The starting design was a 94-residue minibinder set against a DUF2470 domain-containing protein from Actinomycetes.

Target sequence: MNDDHADDALLICRVLGGQPDAQRAVTHGLDSEAMHFTAWTGATSVEVSVPFDEPVHERPQLRLAVVRLHDRACDAAGLPRRAH

Starting sequence: SEFLDELWRRLLRSKKFRGIFLVIDGDEWSAEMKVDDEIFRELEGKAEEIIEFYRDAAEILKDFLPVPPAKNAEVERYTDEDGNNVIKTRFSNQ

The predicted pose of the binder on its target:
């Protein structure tokens, strides 16, 4: 499958989610305010919620919010944003 | 679709909505959410619509959580021990 997706979740958890030592992460959900992840440091896991810039109330805004969250993580890490 | 847009709008504005949680297990996946009483009642008997909604949630997250393809879907509705209304769907090939 796609190692890029695992790297994206890990990046977000490290730079926006307060888990700089995390070694693996997966996305498992979202709500109006945040994306939710599980992150691992070794065998230990933690639940991580990374908020959107602002709450989302409509379906079209939800897709954009997910993209913007990833863009924020890239910016914070000094990395180029990914093409869609 | 108007159904998807309206359901998302209601969930994203509901104080009882705690998000959608997706789990991948081998070649299967499942999704669940907790909903308020009104949405729970309105979705009774609407298995196809619930399935469409969870497929849409997976599509929104596909760049982060690509779910395995599935031929079958089974919807479960229940109230948990804390009184939360849960709608869960298991997507499988069996």
């Amino acid at each position: 499958m796609n190692d890029d997706h695992a790297d994206d979740a890990l990046l977000i958890c490290r730079v926006l989610g307060g888990q700089p030592d995390a070694q693996r992460a997966v996305t498992h959900g979202l709500d109006s305010e945040a994306m939710h992840f599980t992150a691992w440091t070794g065998a230990t896991s933690v639940e991580v919620s990374v908020p959107f810039d602002e709450p989302v109330h409509e379906r079209p805004q939800l897709r954009l919010a997910v993209v913007r969250l990833h863009d924020r993580a890239c910016d914070a890490a000094g990395l180029p944003r990914r093409a869609h | 679709s108007e159904f998807l847009d309206e359901l998302w709008r209601r969930l994203l504005r509901s104080k009882k909505f705690r998000g959608i949680f997706l789990v991948i297990d081998g070649d299967e996946w499942s999704a669940e959410m907790k909903v308020d009483d009104e949405i729970f009642r309105e979705l009774e008997g609407k298995a196809e619509e619930i399935i469409e909604f969870y497929r849409d949630a997976a599509e929104i997250l596909k760049d982060f959580l690509p779910v395995p393809p599935a031929k079958n879907a089974e919807v479960e509705r229940y109230t948990d021990e804390d009184g939360n209304n849960v709608i869960k769907t298991r997507f499988s090939n069996q």

The binder's first strand paired with a target strand, Ile20 and Leu22 forming backbone hydrogen bonds to target Leu30 and His28. From its first helix, Trp8 lay against target Leu30, Arg59 and Leu62, while Leu12 and Arg13 met the target loop around His57. Its third helix placed Asp56 beside target Arg59 and settled Phe64 among target Asp8, Ile12, Thr27, Met35, Val66 and His70. All structures and binding effects described here were computed, not measured.

## Leu65 to Lys

Binder Leu65, in the loop after the third helix, rested on target Thr27. With lysine there, the prediction was that the binder might well hold the target less avidly. Lys65 added a hydrogen bond to the Thr27 backbone, but binder Ile20 lost its backbone bond to target Leu30, which may have outweighed the gain. The starting sequence remained the working design.

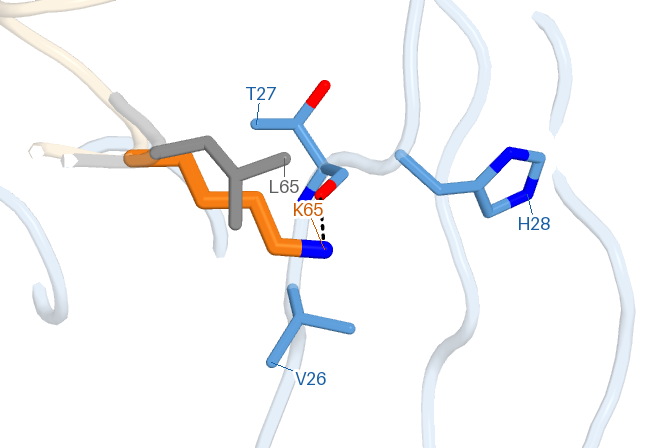
Leu65 to Lys, with the old side chain gray, the new one orange, and target Val26, Thr27 and His28 blue. Throughout, dashed lines are the polar contacts of just the one model drawn; the text follows the consensus of the predictions, so the two can differ.

## Asp5 to Glu

Asp5, in the binder's first helix, only grazed target Arg59. The glutamate variant's affinity was estimated to be close to that of the working design. The longer side chain lay against Arg59, while binder Leu61 lost contact with target Gly29. The substitution was not kept.

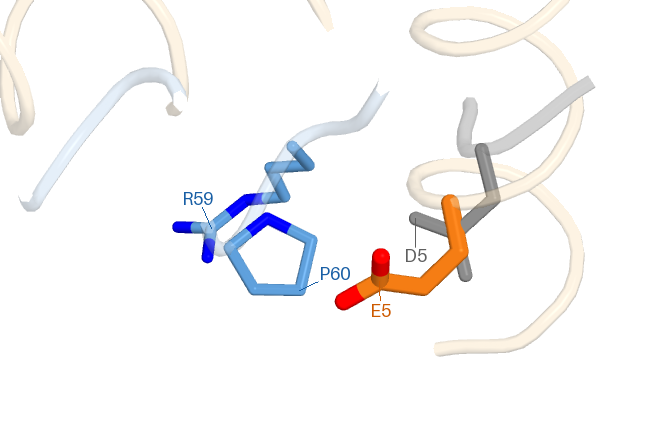
Asp5 to Glu, beside target Arg59 and Pro60.

## Asp56 to Lys

Binder Asp56 formed a salt bridge with target Arg59. Substituting lysine made predicted binding much weaker. Lys56 found no steady partner, and binder Trp8 and Ile60 parted from target Leu30 and Leu62, respectively. Turning an attraction into a repulsion probably unsettled the nearby packing, and aspartate stayed.

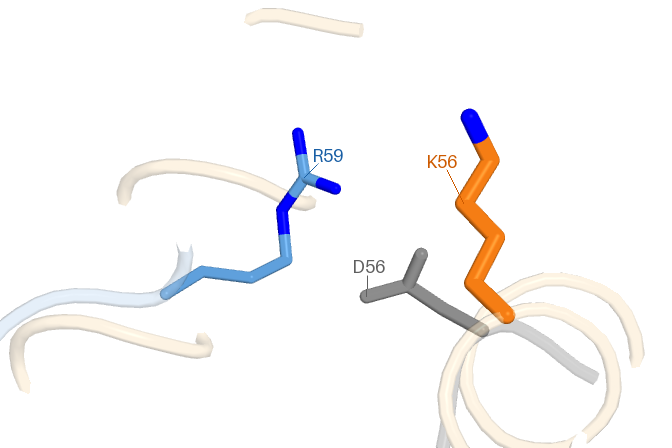
Asp56 to Lys, with target Arg59.

## Gly19 to Glu

Gly19, just before the binder's first strand, brushed target Leu30 and Asp31. Compared with the working design, the glutamate variant ranked higher for predicted binding. Glu19 hydrogen-bonded to target His28 and lay against His36, apparently using polar surface that glycine, with no side chain, could not reach. It was carried forward.

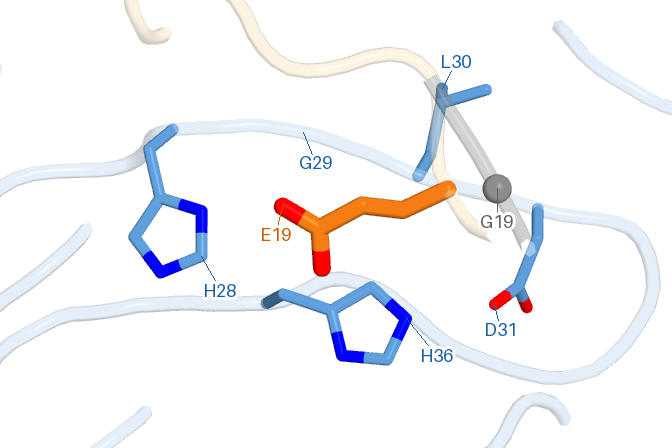
Gly19 to Glu, among target His28, Gly29, Leu30, Asp31 and His36.

## Phe21 to Arg

Phe21, on the binder's first strand, leaned on target His28. With arginine, the modelling suggested, the binder might well bind more avidly. Arg21 preserved that contact and added a hydrogen bond to His28, while binder Glu19 settled against target Gly29. Arginine may have suited this site by combining a long packing surface with a polar tip. It joined the working design.

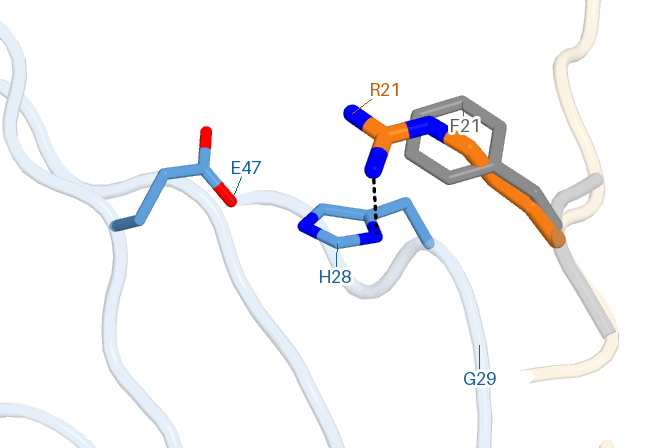
Phe21 to Arg, with target His28, Gly29 and Glu47.

## Arg18 to Lys

Binder loop residue Arg18 had no stable contact with the target. Estimated affinity with lysine was about that of the working design. Lys18 kept the positive charge and merely skimmed target Asp31, so the interface probably changed little. The variant was set aside.

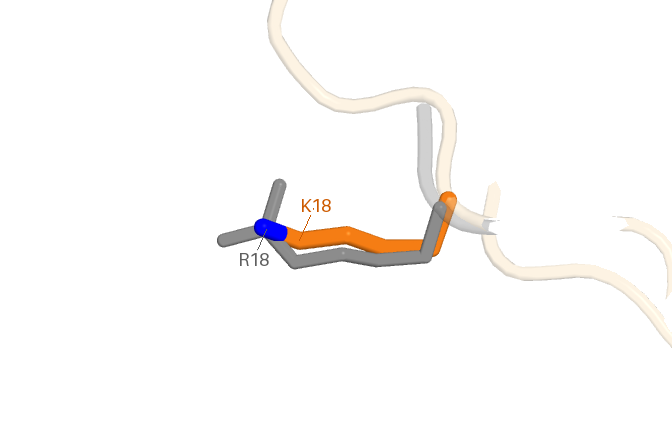
Arg18 to Lys, with no target residue near enough to draw.

## Arg18 to Lys, Asp56 to Glu and Glu59 to Ser

Of these binder residues, only Asp56 had a steady partner, target Arg59. Together, the three substitutions made computed binding stronger. Glu56 retained the salt bridge, and Ser59, also in the third helix, hydrogen-bonded to target Arg63 through backbone and side chain. Binder Ile60 shifted from target Arg59 onto Arg63 and Val66. Since Lys18 alone had done little, the helix substitutions were the likelier cause, though their shares could not be separated. All three were carried forward.

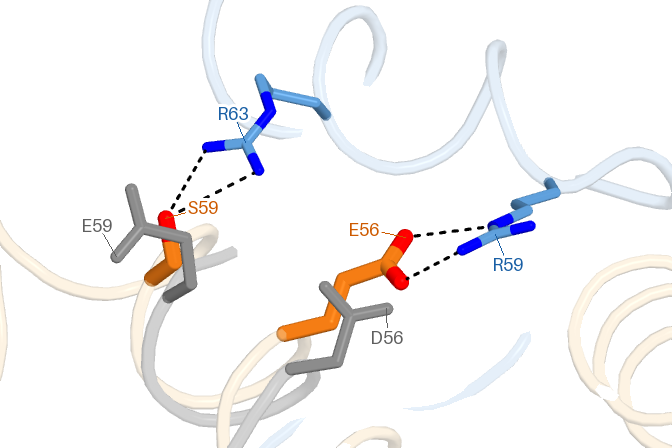
Asp56 to Glu and Glu59 to Ser, with target Arg59 and Arg63.

## Asp63 to Lys

In the working design, Asp63 of the third helix made only glancing contact with target Asp8. Against that design, the lysine variant ranked about equally for predicted binding. Lys63 made a backbone hydrogen bond to target His5 and touched His84, but these contacts brought no evident benefit, and it was not adopted.

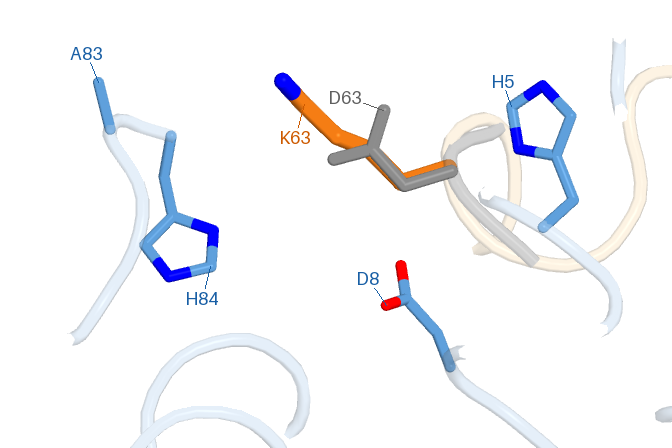
Asp63 to Lys, with target His5, Asp8, Ala83 and His84.

## Leu12 to Ile, Glu19 to Ile and Glu56 to Asp

Binder Leu12 nestled against target Ser32, Val56, His57 and Glu58, with a backbone bond to His57. Binder Glu19 hydrogen-bonded to target His28 and Gly29, and Glu56 paired with target Arg59. With all three substitutions, the binder was expected to bind far less avidly.

Asp56 kept the salt bridge, but Ile19 traded the glutamate's hydrogen bonds for a backbone bond to target Leu30. Ile12 lost the His57 bond, and binder Arg13 let go of target His57 and Glu58. Disruption at either the target loop or the strand could have been responsible. The variant was discarded.

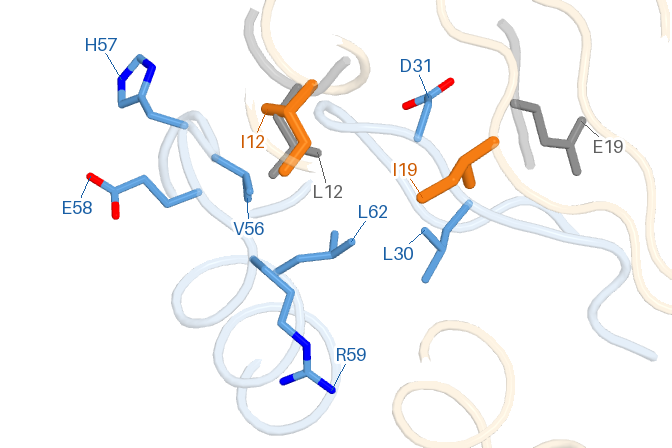
Leu12 to Ile and Glu19 to Ile, with target residues including Leu30, Asp31, His57 and Glu58.

## Glu56 to Arg

Binder Glu56 supplied a salt bridge to target Arg59. The arginine variant's affinity was estimated to be lower than the working design's. Two positive charges now sat close together, and binder Ser59 lost a hydrogen bond to target Arg63, while Leu12 and Ile60 lost some packing. As with lysine here, repulsion was the likely cause. Glutamate stayed.

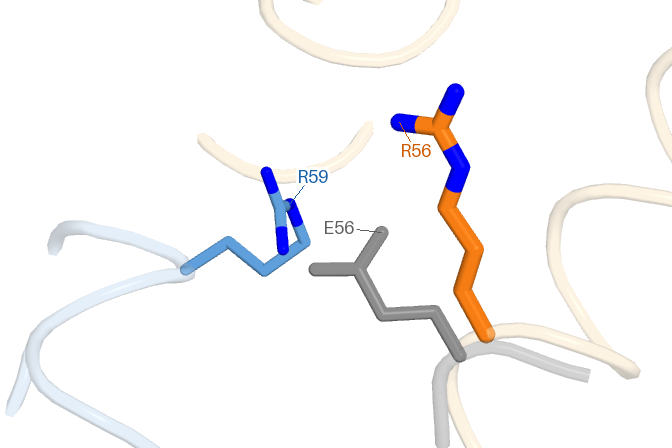
Glu56 to Arg, beside target Arg59.

## Leu65 to Trp

By this stage, binder Leu65 only brushed target Thr27. Tryptophan made modelled binding much weaker. Its ring lay against target Thr27 and His28, so lost contacts did not explain the result; its rigid bulk may have fitted poorly beside the paired strands. Leucine was retained.

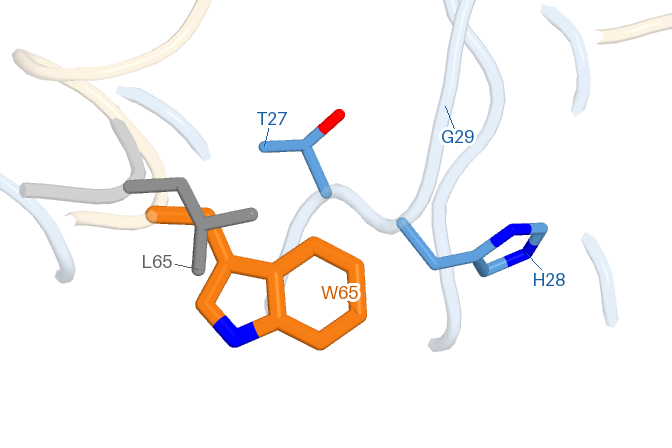
Leu65 to Trp, with target Thr27, His28 and Gly29.

## Leu65 to Arg

The same binder leucine, lightly touching target Thr27, was next changed to arginine. This variant ranked level with the working design for predicted binding. Arg65 reached target Val26 and hydrogen-bonded to the Thr27 backbone, while binder Leu61 replaced Phe64 against Thr27. Length and positive charge thus seemed tolerable, although lysine had fared worse in the starting design. Arginine was not kept.

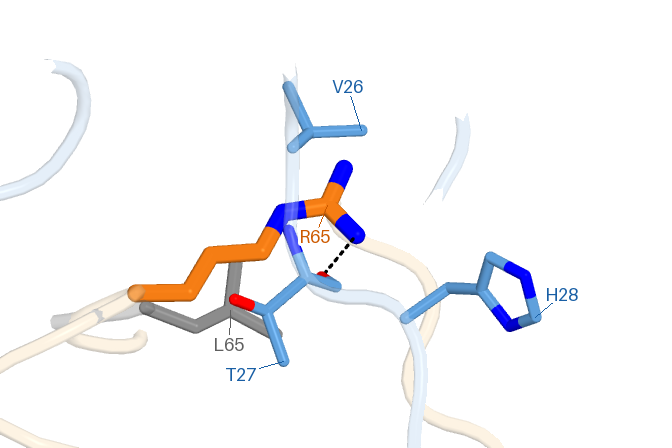
Leu65 to Arg, with target Val26, Thr27 and His28.

## Asp63 to Gly

Binder Asp63 sat at the fringe of the interface, near target Asp8. With glycine, the prediction was that the binder might well bind much as before. Gly63 grazed Asp8 just as lightly, suggesting that the side chain contributed little. The working design was unchanged.

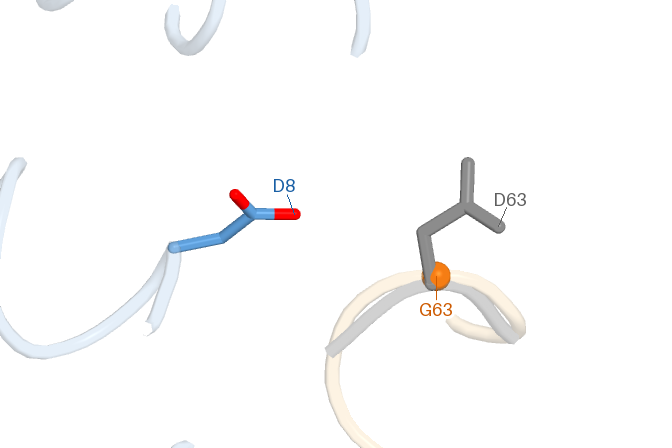
Asp63 to Gly, near target Asp8.

## Leu4 to Gln

Leu4, in the binder's first helix, scarcely reached target Arg59. Glutamine made no appreciable difference to computed binding. Its contact was equally faint, as would be expected of a peripheral position, and it was not adopted.

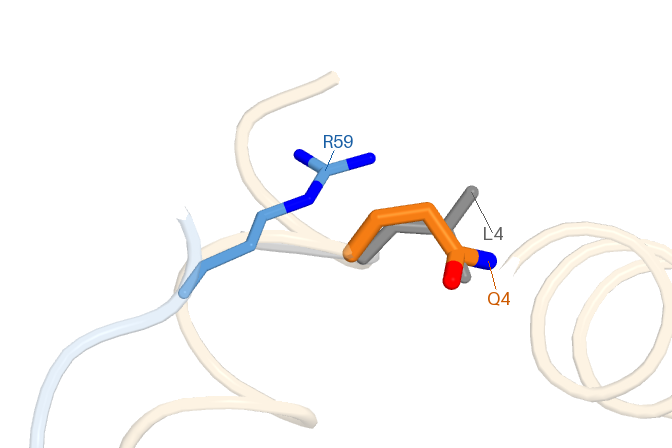
Leu4 to Gln, near target Arg59.

## Phe17 to Leu, Glu19 to Arg and Arg21 to Asn

Binder Phe17 rested on target Asp31, Glu19 spanned target His28, Gly29, Leu30 and His36, and Arg21 lay on His28. Measured against the working design by prediction alone, this variant ranked lower for binding. Leu17 had no stable contact and Asn21 hardly reached the target strand. Arg19 hydrogen-bonded to His36 but gave up the bonds to His28 and Gly29. Thinner coverage of the strand was a plausible cause, though no one substitution could be blamed. None was kept.

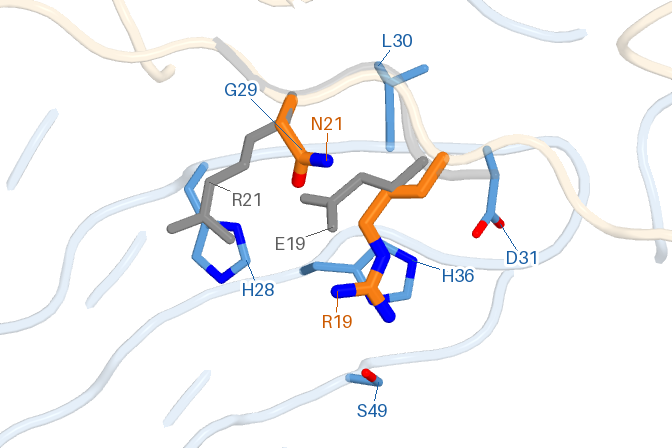
Glu19 to Arg and Arg21 to Asn, with target residues including His28, Gly29, Asp31 and His36.

## Glu19 to Asp

Binder Glu19 hydrogen-bonded to target His28 and the Gly29 backbone. With aspartate, the binder was expected to bind less avidly. Asp19 touched target Leu30, Asp31 and His36 but made neither hydrogen bond. Because the charge was the same and the side chain one methylene shorter, reach appeared to matter. Glutamate was retained.

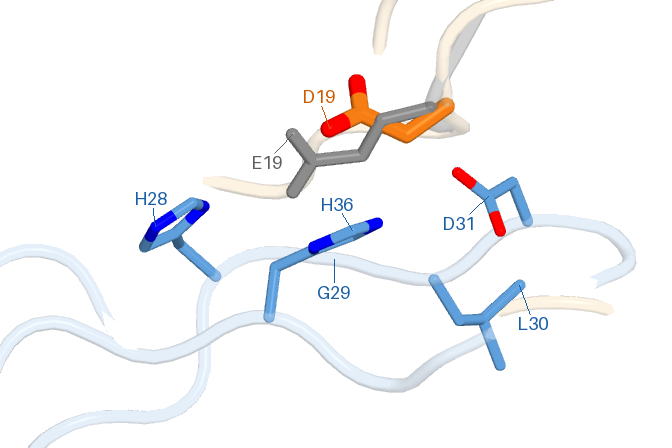
Glu19 to Asp, among target His28, Gly29, Leu30, Asp31 and His36.

## Leu4 to Trp, Trp8 to Glu and Phe64 to Gln

Binder Leu4 skimmed target Arg59, Trp8 pressed against target Arg59 and Leu62, and Phe64 occupied the site around target Ile12, Met35 and Val66. The variant's affinity was estimated to be far below the working design's. It could not be placed reliably on the target, so its contacts were unknown. Replacing two aromatic side chains with polar ones plausibly removed hydrophobic anchors, but no substitution was tested alone. The variant was discarded.

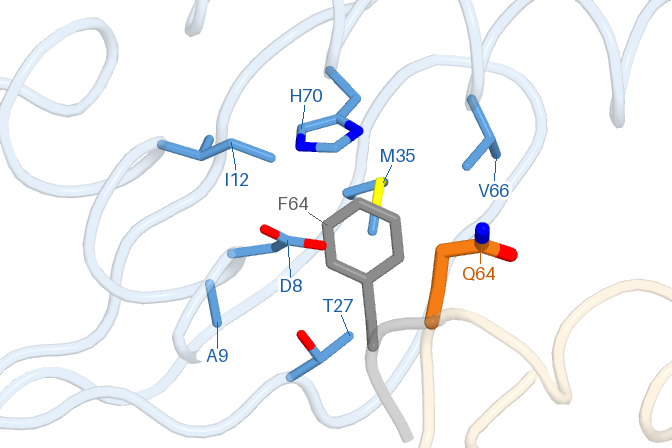
Phe64 to Gln, laid onto the earlier design's pose, with target residues including Ile12, Met35, Val66 and His70.

## Ile20 to Leu, Arg21 to Gln and Leu65 to Tyr

Binder Ile20 paired through its backbone with target Leu30, Arg21 lay on target His28, and Leu65 grazed target Thr27. These substitutions made predicted binding much weaker. Leu20 preserved the pairing, but Gln21 hardly met His28, and Tyr65 spread across target Val26, Thr27 and His28. Binder Leu12 and Ser59 lost backbone bonds to target His57 and Arg63. The result echoed that of tryptophan at position 65, although tyrosine's part was not isolated. The variant was not kept.

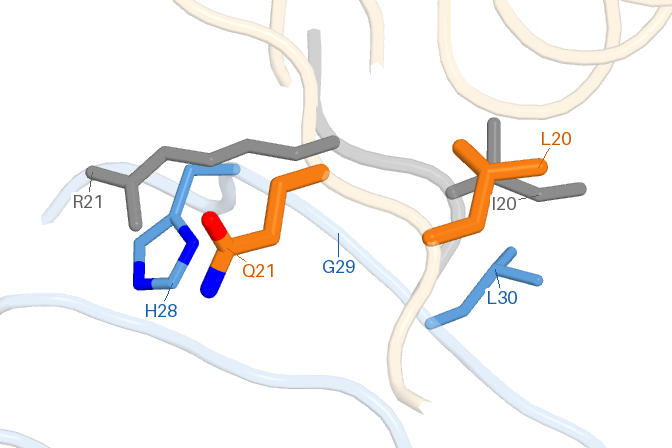
Ile20 to Leu and Arg21 to Gln, with target His28, Gly29 and Leu30.

## The final design and the target's preferences

The best design combined Arg18 to Lys, Gly19 to Glu, Phe21 to Arg, Asp56 to Glu and Glu59 to Ser. Its predicted binding ranked far above that of the starting design, and its interface was modelled with confidence.

Final sequence: SEFLDELWRRLLRSKKFKEIRLVIDGDEWSAEMKVDDEIFRELEGKAEEIIEFYREAASILKDFLPVPPAKNAEVERYTDEDGNNVIKTRFSNQ

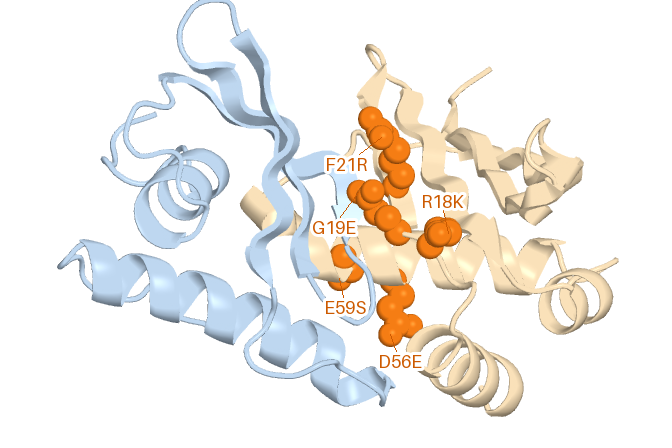
The final complex, with the target pale blue, the binder pale orange and side chains that differ from the start as orange spheres.

The predictions favored a binder that paired its backbone with the target strand through positions 20 and 22 and addressed target His28 with long polar side chains, glutamate at 19 and arginine at 21. They also favored an acid at binder position 56, opposite target Arg59; glutamate there did well alongside Ser59, which bonded to target Arg63. Hydrophobic binder residues Trp8, Leu12, Ile60, Leu61 and Phe64 appeared to carry the packing, with Arg13 holding the target loop, although none was varied alone.

Binder positions 4, 5, 18 and 63 were largely indifferent to the single substitutions tried. The predictions argued against a positive charge at 56, a shorter acid at 19, a bulky aromatic ring at 65 and, less certainly, polar replacements for Trp8 and Phe64.